The target is a heat-shock protein from an unclassified member of Candidatus Omnitrophota.

Target sequence: MWRFIMENEILKPTVCPNVLVKHDDKNEGLDVEVDLPAVDKNKIDLTLGESGFCVYAERDDEKYEGCFHLAHLVNKNKAKAKYENGLLKFNVPFKESIKEKNIRIE

Starting nanobody, numbered sequentially like the target: EVKLVESGGGLVQPGGSLRLSCAASGSISRIHIVGWYRQTPGKQRDLVADIFRNGVTNYGDSVKGRFTISRDNTKNTVYLQMNSLKPEDTAVYYCYGLGMGSGEYWGQGTQVTVSS

Predicted starting complex, target first:
Amino acid sequence: MWRFIMENEILKPTVCPNVLVKHDDKNEGLDVEVDLPAVDKNKIDLTLGESGFCVYAERDDEKYEGCFHLAHLVNKNKAKAKYENGLLKFNVPFKESIKEKNIRIE
Amino acid sequence: EVKLVESGGGLVQPGGSLRLSCAASGSISRIHIVGWYRQTPGKQRDLVADIFRNGVTNYGDSVKGRFTISRDNTKNTVYLQMNSLKPEDTAVYYCYGLGMGSGEYWGQGTQVTVSS
């Protein structure tokens, strides 16, 4: 009598991606890099809120999934993202509370 | 379809307390960040508080120390305990959710009025 080992329900392992967050050069927003090696660009889902973001991505043998807190509130509507060489990169400006150095004129 | 339904708003005197509830119908497992925004007439919605699925919380500066957000994943419900209420807390309070691939979810709003 044959017994089959059924692996039809093997779920891909879920991995939390590595993330690097830095202030940008002008200290006007955040530069974010998410390490997503060998994913299908068309299966990347980046969802940005004012206090954090969530990323989901798939490749043949793994899923990447994670939500990450941002230490500053951000303007989610002005984020721009690119995926190149296994990295998802985006910049997002701080939520607008603009009080930069004003030169006082008498 | 996920729907967010607020309750607990009302009229309260300064210094008083209210507890808002936001119940999610449908699969809340797709909502990773859930919380509260508030809006006064003529102004943009401002973040009051939110909570991540993993328990991380954020608060707006004007409510820190007075408001507490919590999440009951077994009941698909988020609570906002509002203490030491001030007239400037008067607003429509909206439940808000953010999920992977689903975008944003908003409730219909509940009025909170803090007045003598």
């Amino acid at each position: 009598m044959w017994r089959f080992i059924m692996e039809n329900e093997i779920l891909k392992p879920t991995v939390c991606p590595n993330v690097l967050v830095k202030h940008d050069d002008k200290n006007e927003g955040l530069d974010v890099e998410v390490d997503l090696p060998a994913v299908d660009k068309n299966k990347i889902d980046l969802t940005l809120g004012e206090s954090g973001f969530c990323v989901y991505a798939e490749r043949d043998d793994e899923k990447y999934e994670g939500c990450f807190h941002l230490a500053h509130l951000v303007n989610k509507n002005k984020a721009k993202a690119k995926y190149e060489n296994g990295l998802l990169k985006f910049n997002v400006p701080f939520k607008e509370s603009i009080k930069e150095k004003n030169i006082r004129i008498e | 379809e996920v729907k967010l339904v607020e309750s607990g708003g009302g009229l309260v005197q300064p210094g008083g307390s209210l507890r808002l509830s936001c119940a999610a119908s449908g699969s809340i497992s797709r909502i990773h960040i859930v919380g509260w925004y508030r809006q006064t007439p003529g102004k943009q919605r401002d973040l009051v508080a939110d909570i991540f699925r993993n328990g991380v919380t954020n608060y707006g500066d004007s409510v820190k120390g007075r408001f507490t957000i919590s999440r009951d994943n077994t009941k698909n419900t988020v609570y906002l305990q509002m203490n030491s209420l001030k007239p400037e807390d008067t607003a429509v309070y909206y439940c808000y959710g953010l999920g992977m691939g689903s975008g944003e979810y908003w409730g219909q709003g509940t009025q909170v009025t803090v007045s003598s």

Every structure and binding outcome here comes from prediction rather than measurement.

## Round 1

Binder D50 in CDR2 hydrogen-bonds to target S51. Can D to N at position 50 out-bind the starting design? No, it is predicted to fall short. No reliable pose emerges. The side chains are similar in size, so the negative charge may matter.

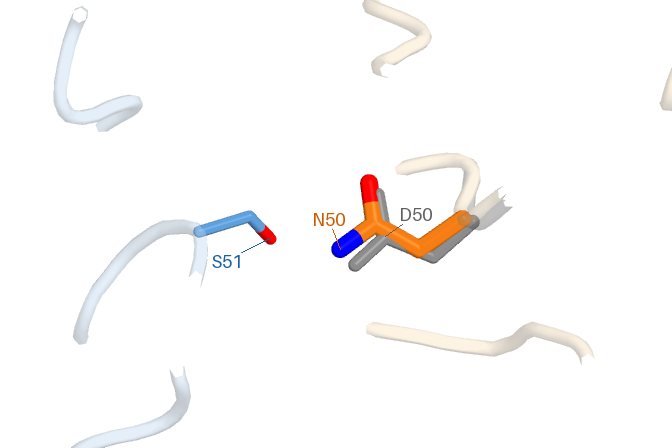
D to N at 50, overlaid on the earlier pose near target S51, with old side chains gray, new ones orange and target residues blue. Throughout, dashed lines are the polar contacts of just the one model drawn; the description keeps to bonds found in a majority of the models.

## Round 2

Binder L98 in CDR3 rests against target T47 and L48. Does L to A at position 98, with D to P at 50, make the nanobody bind better? No, predicted binding is far worse. The pose is uncertain. Proline cannot reproduce the bond to target S51 and alanine offers less surface, so either could be responsible.

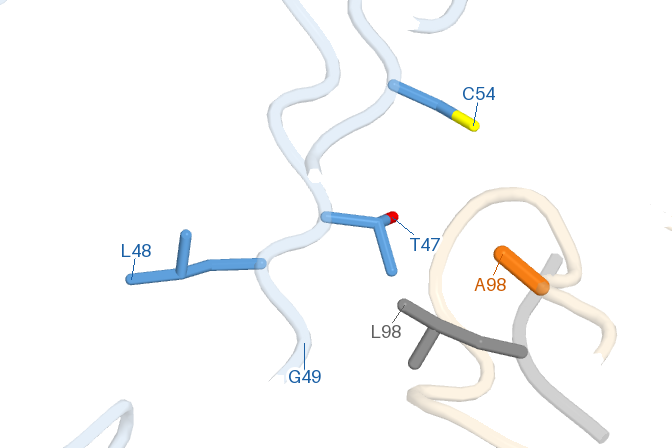
L to A at 98, near target T47, L48 and C54.

## Round 3

Beside L98, binder G99 only grazes target T47. Do L to N at position 98 and G to L at 99 give better affinity? No, predicted affinity is poorer. The model finds no convincing placement, perhaps because leucine crowds the loop or asparagine suits the site badly.

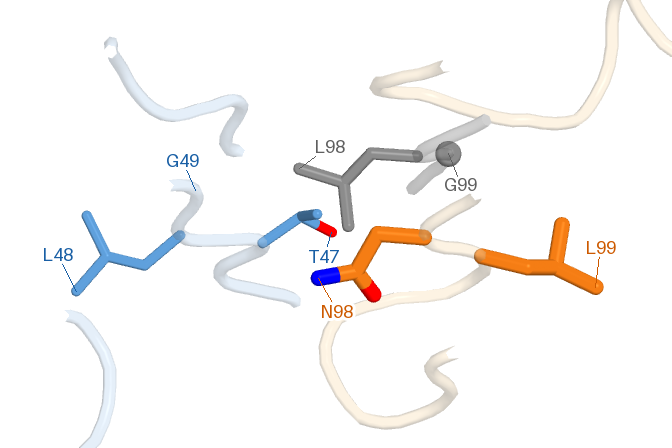
L to N at 98 and G to L at 99, near target T47 and L48.

## Round 4

Binder H32 in CDR1 lies against target C54 and C67, while L98 covers T47 and L48. Do H to N at position 32 and L to S at 98 improve binding? Yes, in the prediction, and both carry forward.

The pose shifts. N32 hydrogen-bonds to target T47 and touches C54 and Y56, while S98 just brushes T47. Binder I33 reaches target T47 and binder N54 bonds to the target C67 backbone, though binder F52 and V56 leave target H69. The two smaller side chains may let the loops settle differently against the target's strands.

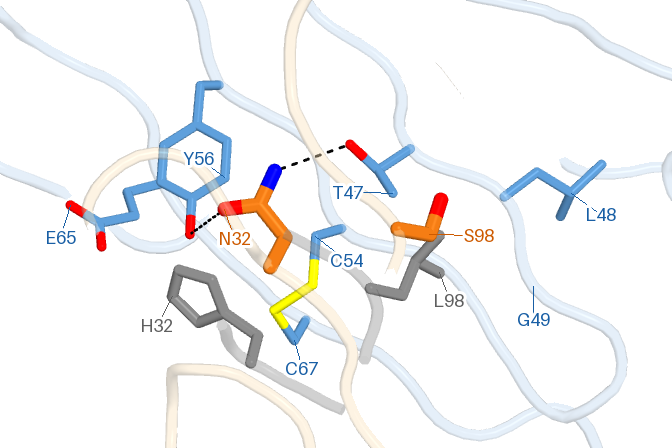
H to N at 32 and L to S at 98, near target T47, C54, Y56 and C67.

## Round 5

Binder V56 and S102 now have no steady target contact. Is binding lost with V to I at position 56 and S to Q at 102? No, the model shows a gain, and both are kept. I56 lightly touches target C67 and Q102 grazes target L46, while binder N32 leaves target Y56. Such faint contacts do not explain the gain.

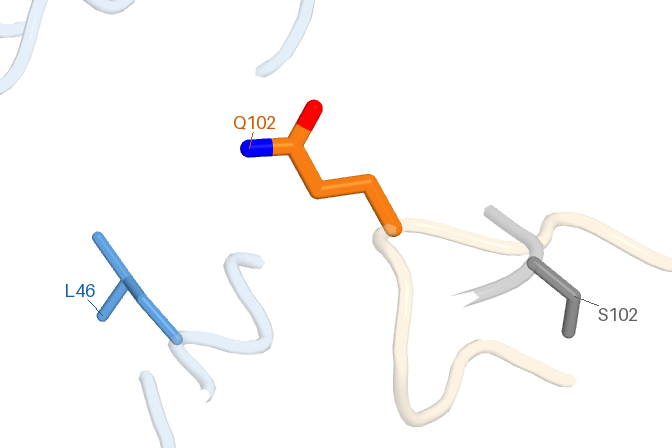
S to Q at 102 near target L46, with the old binder overlaid on the new pose.

## Round 6

Binder R53 forms a salt bridge with target E65, and binder N54 bonds to the target C67 backbone. Can R to A at position 53 with N to Y at 54 out-bind the best design so far? No, it is predicted to fall far short. A53 hardly reaches target C67, and Y54 hydrogen-bonds to target E65 and touches G66. One neutral bond probably cannot replace both lost interactions.

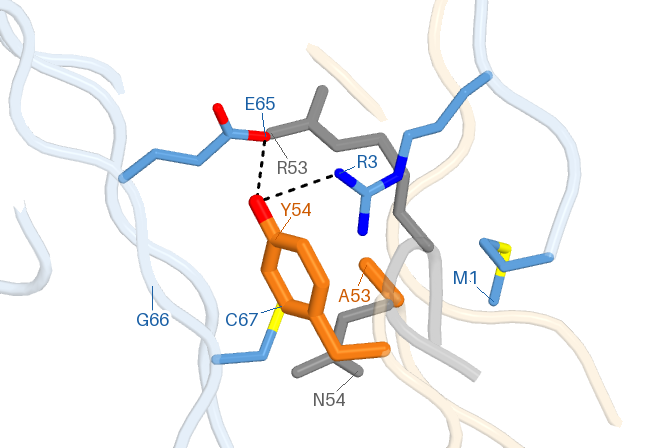
R to A at 53 and N to Y at 54, near target E65, G66 and C67.

## Round 7

Binder I33 contacts target T47, and binder M100 lies on target D45. Do I to T at position 33 and M to L at 100 make it bind better? No, computed binding is much worse. No dependable pose remains. Threonine gives up nonpolar surface and leucine lacks methionine's flexible reach, and either might loosen the fit.

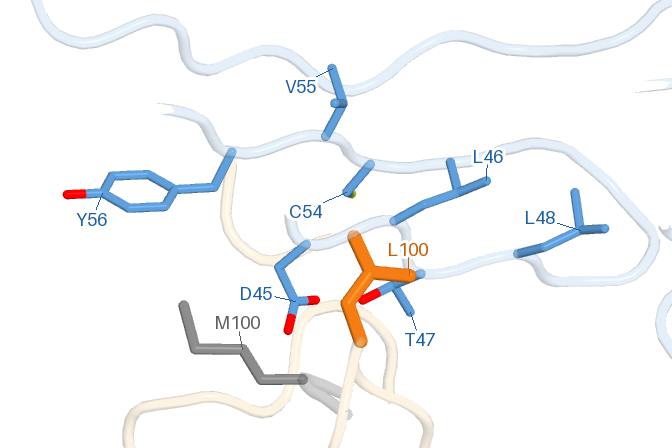
M to L at 100, overlaid on the earlier pose near target D45, T47 and Y56.

## Round 8

Binder N58 touches target S51 and hydrogen-bonds to H69. Does N to V at position 58 give better affinity? No, predicted affinity is about equal, so N58 stays. Valine sits against both target residues, suggesting that close contact can stand in for the hydrogen bond.

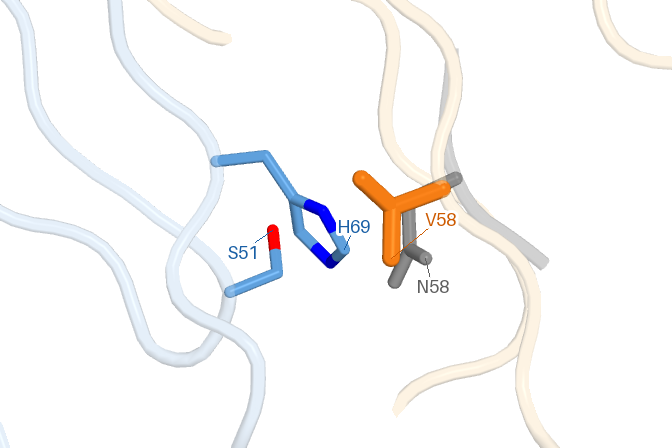
N to V at 58, near target S51 and H69.

## Round 9

Binder I33 and N54 meet target T47 and C67, respectively. Do I to D at position 33 and N to E at 54 improve binding? No, they make predicted binding far worse. The pose is unresolved. Burying aspartate is costly, and glutamate could be repelled by nearby target E65.

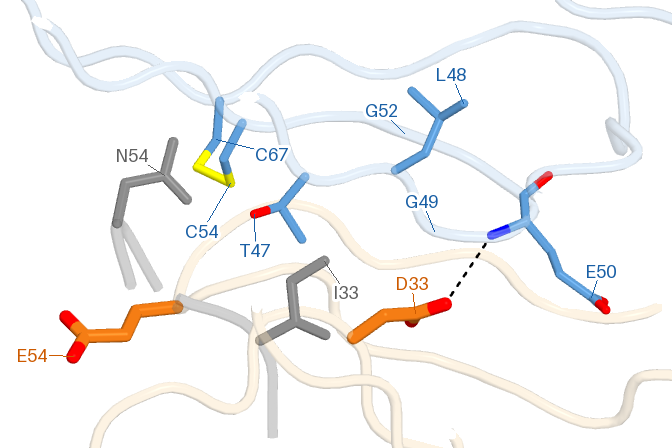
I to D at 33 and N to E at 54, near target T47, C54 and C67.

## Round 10

Binder D50 bonds to target S51, and N58 to target H69. Is binding lost with D to N at position 50 and N to S at 58? Yes, predicted binding declines. Both new residues hydrogen-bond to target S51, but position 58 loses H69. Together with round 1, this suggests that a neutral bond at 50 cannot match a charged one.

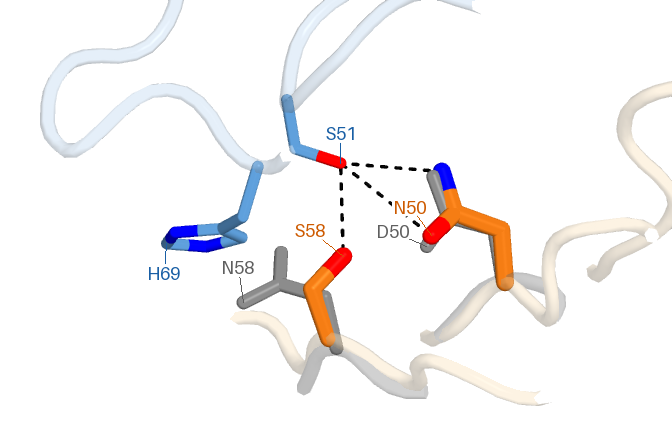
D to N at 50 and N to S at 58, near target S51 and H69.

## Round 11

Binder R53 pairs with target E65, and the backbone of binder G99 now bonds to target T47. Can R to K at position 53 with G to A at 99 out-bind the best design so far? No, the model puts it behind. Lysine keeps the salt bridge, but A99 has no steady contact. The loop may need glycine's flexibility, or lysine may be the poorer partner.

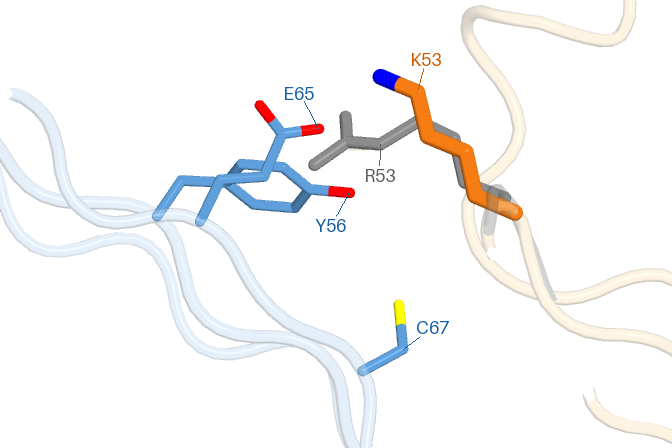
R to K at 53, near target Y56, E65 and C67.

## Round 12

Binder F52 sits on target G52, C54 and C67, close to the bond between binder D50 and target S51. Do D to L at position 50 and F to W at 52 make it bind better? No, it is expected to bind far worse. No trustworthy pose is found. Leucine cannot make that bond, and tryptophan may be too bulky.

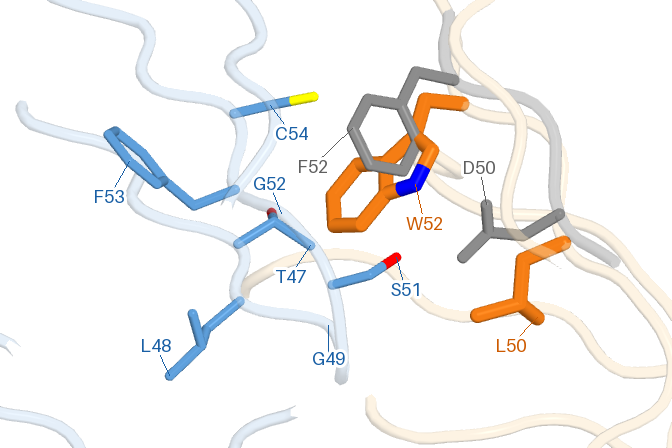
D to L at 50 and F to W at 52, near target S51, G52 and C54.

## Round 13

Binder R53 holds target E65, while binder S98 skims target T47 and L48. Do R to H at position 53 and S to L at 98 give better affinity? No, modelled affinity is poorer. L98 contacts target T47, L48 and C54, but the pose shifts, the salt bridge disappears, and binder N32 and I33 leave T47. These losses probably outweigh the added packing.

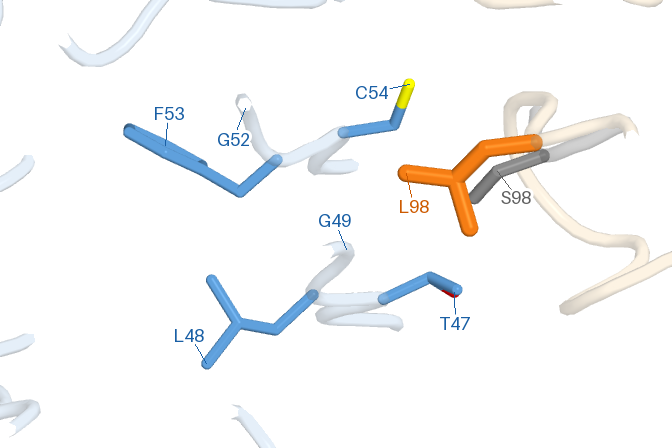
S to L at 98 near target T47, L48 and C54, with the old binder overlaid on the new pose.

## Round 14

Binder Y96 grazes target K76, and S98 brushes target T47 and L48. Do Y to R at position 96 and S to N at 98 improve binding? No, predicted binding drops sharply. The placement is uncertain. Arginine may repel the target lysine, though asparagine at 98 was also part of the setback in round 3.

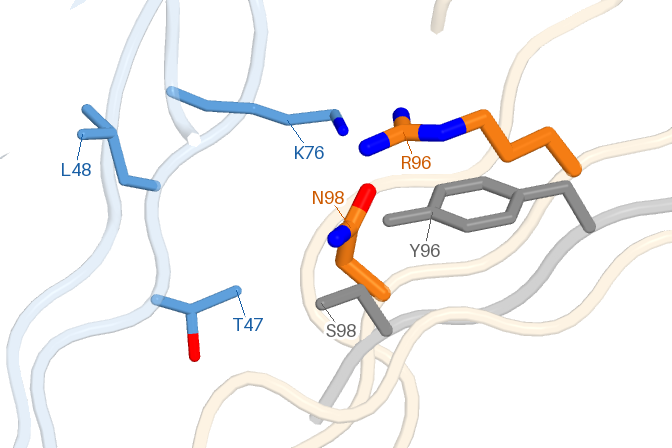
Y to R at 96 and S to N at 98, near target T47, L48 and K76.

## Round 15

Binder F52 covers target G52, C54 and C67, and binder I56 just reaches C67. Is binding lost with F to Y at position 52 and I to L at 56? Yes, it declines in the model. Y52 bonds to the target G52 backbone and L56 meets target H69, but binder D50 loses its bond to target S51. The added hydroxyl may disturb that neighbouring interaction.

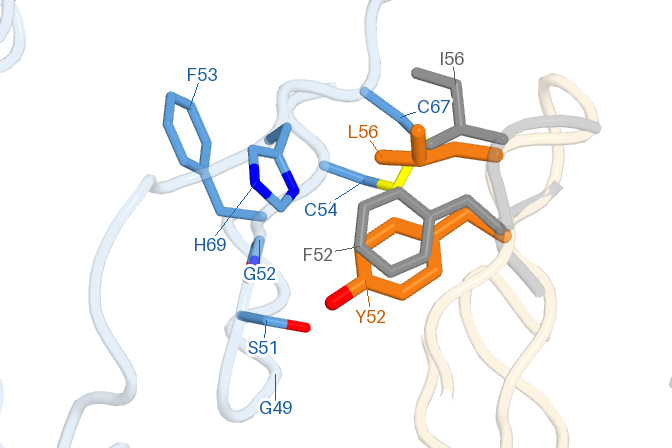
F to Y at 52 and I to L at 56, near target S51, G52 and H69.

## Round 16

Binder D50 still bonds to target S51. Can D to Q at position 50 out-bind the best design so far? No, it is predicted to fall far short. No clear pose forms. Glutamine is both neutral and longer, and it fares worse than asparagine did, so length probably matters alongside charge.

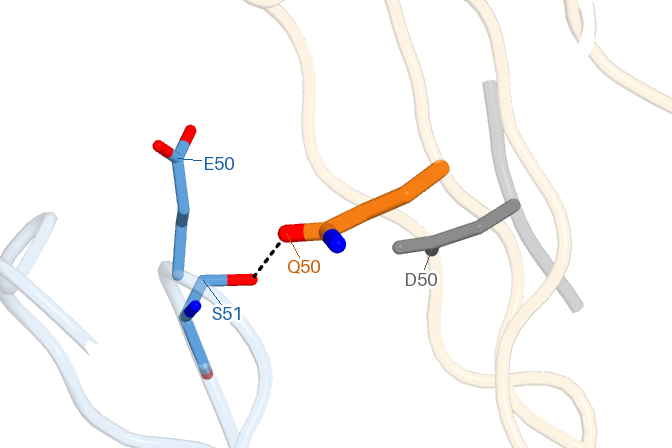
D to Q at 50, near target E50 and S51.

## Round 17

Binder S98 makes only glancing contact with target T47 and L48. Does S to I at position 98 make it bind better? Yes, predicted binding rises greatly, and the substitution is kept.

I98 presses against target T47. Binder Q102 now bonds to the target L48 backbone and binder Y96 to target K76, although binder G99 loses its bond to T47. Isoleucine branches close to the backbone, so it may both cover the threonine's methyl group and steady CDR3.

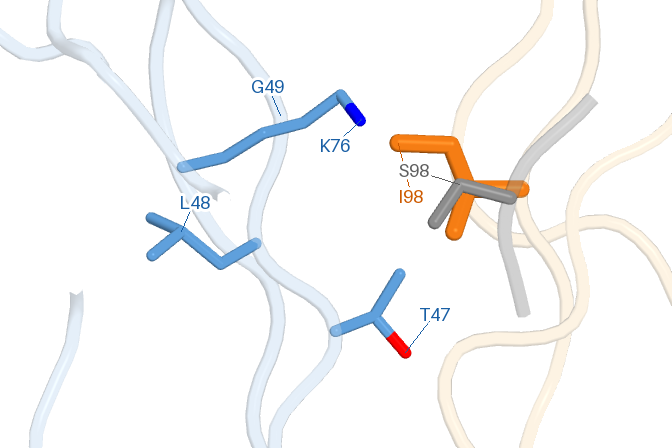
S to I at 98, near target T47, L48 and K76.

## Round 18

Binder N32 hydrogen-bonds to target T47, and Y96 to target K76. Do N to Q at position 32 and Y to Q at 96 give better affinity? Yes, computed affinity improves, and both carry forward.

Both hydrogen bonds disappear, though Q32 still rests on target T47 and C54 and Q96 grazes K76. Binder F52, I56 and M100 gain contacts with target F53, H69 and Y56, respectively. Broader packing may explain the gain, but neither substitution can be credited alone.

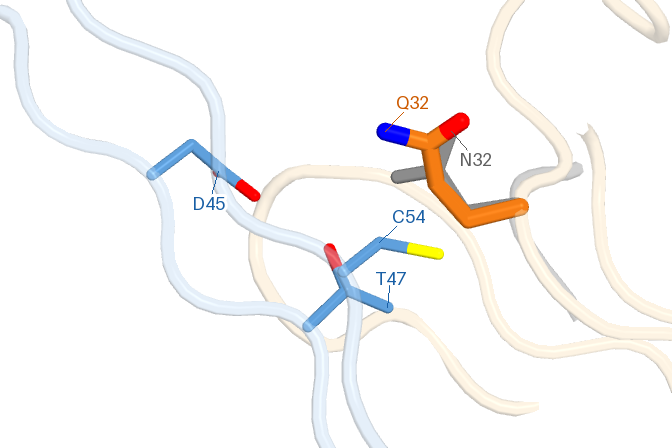
N to Q at 32, near target D45, T47 and C54.

## Round 19

Binder R53 pairs with target E65, and binder I56 rests on target H69. Do R to T at position 53 and I to P at 56 improve binding? No, predicted binding is far worse. P56 keeps its contact, but T53 has no steady partner. The pose shifts, with binder R30 taking over target E65 and binder Q32 leaving target T47 and C54. R53 probably helps hold the orientation, though proline may also distort CDR2.

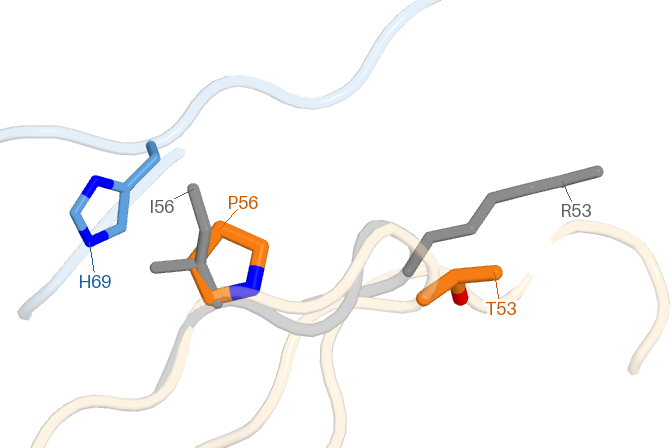
R to T at 53 and I to P at 56 near target H69, with the old binder overlaid on the new pose.

## What this target wants

The best design overall comes from round 18: EVKLVESGGGLVQPGGSLRLSCAASGSISRIQIVGWYRQTPGKQRDLVADIFRNGITNYGDSVKGRFTISRDNTKNTVYLQMNSLKPEDTAVYYCQGIGMGQGEYWGQGTQVTVSS

It differs from the start at Q32, I56, Q96, I98 and Q102, and is predicted to bind far better, with a confidently modelled interface.

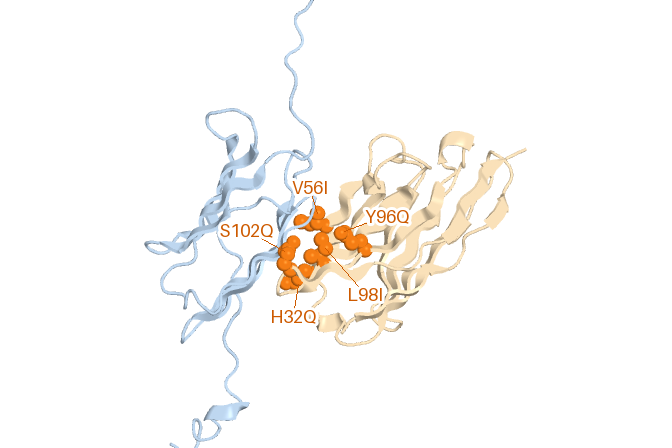
The final complex, with the target pale blue, the binder pale orange and side chains that differ from the start as orange spheres.

The predictions favor close packing across the target's strands. Binder Q32, I33 and I98 surround target T47, with branched, nonpolar isoleucine at 98 the clearest single gain. Binder F52 covers target G52, F53 and C67, flexible M100 spans target D45 and Y56, and I56 and N58 meet target H69. Valine does about as well at 58.

Around this packing, the predictions favor short, acidic binder D50 for target S51 and long, basic binder R53 for target E65. Binder E104 pairs with target K76 throughout the comparison of starting and final designs, but was never varied. The amides of binder N54 and Q102 bond to the target backbone at C67 and L48.

The clearest thing to avoid is replacing binder D50. Larger rings at 52, polar residues at 33, arginine at 96, asparagine at 98 and replacements for R53, N54 or G99 also accompany poorer predicted binding, though each was tried only alongside another substitution.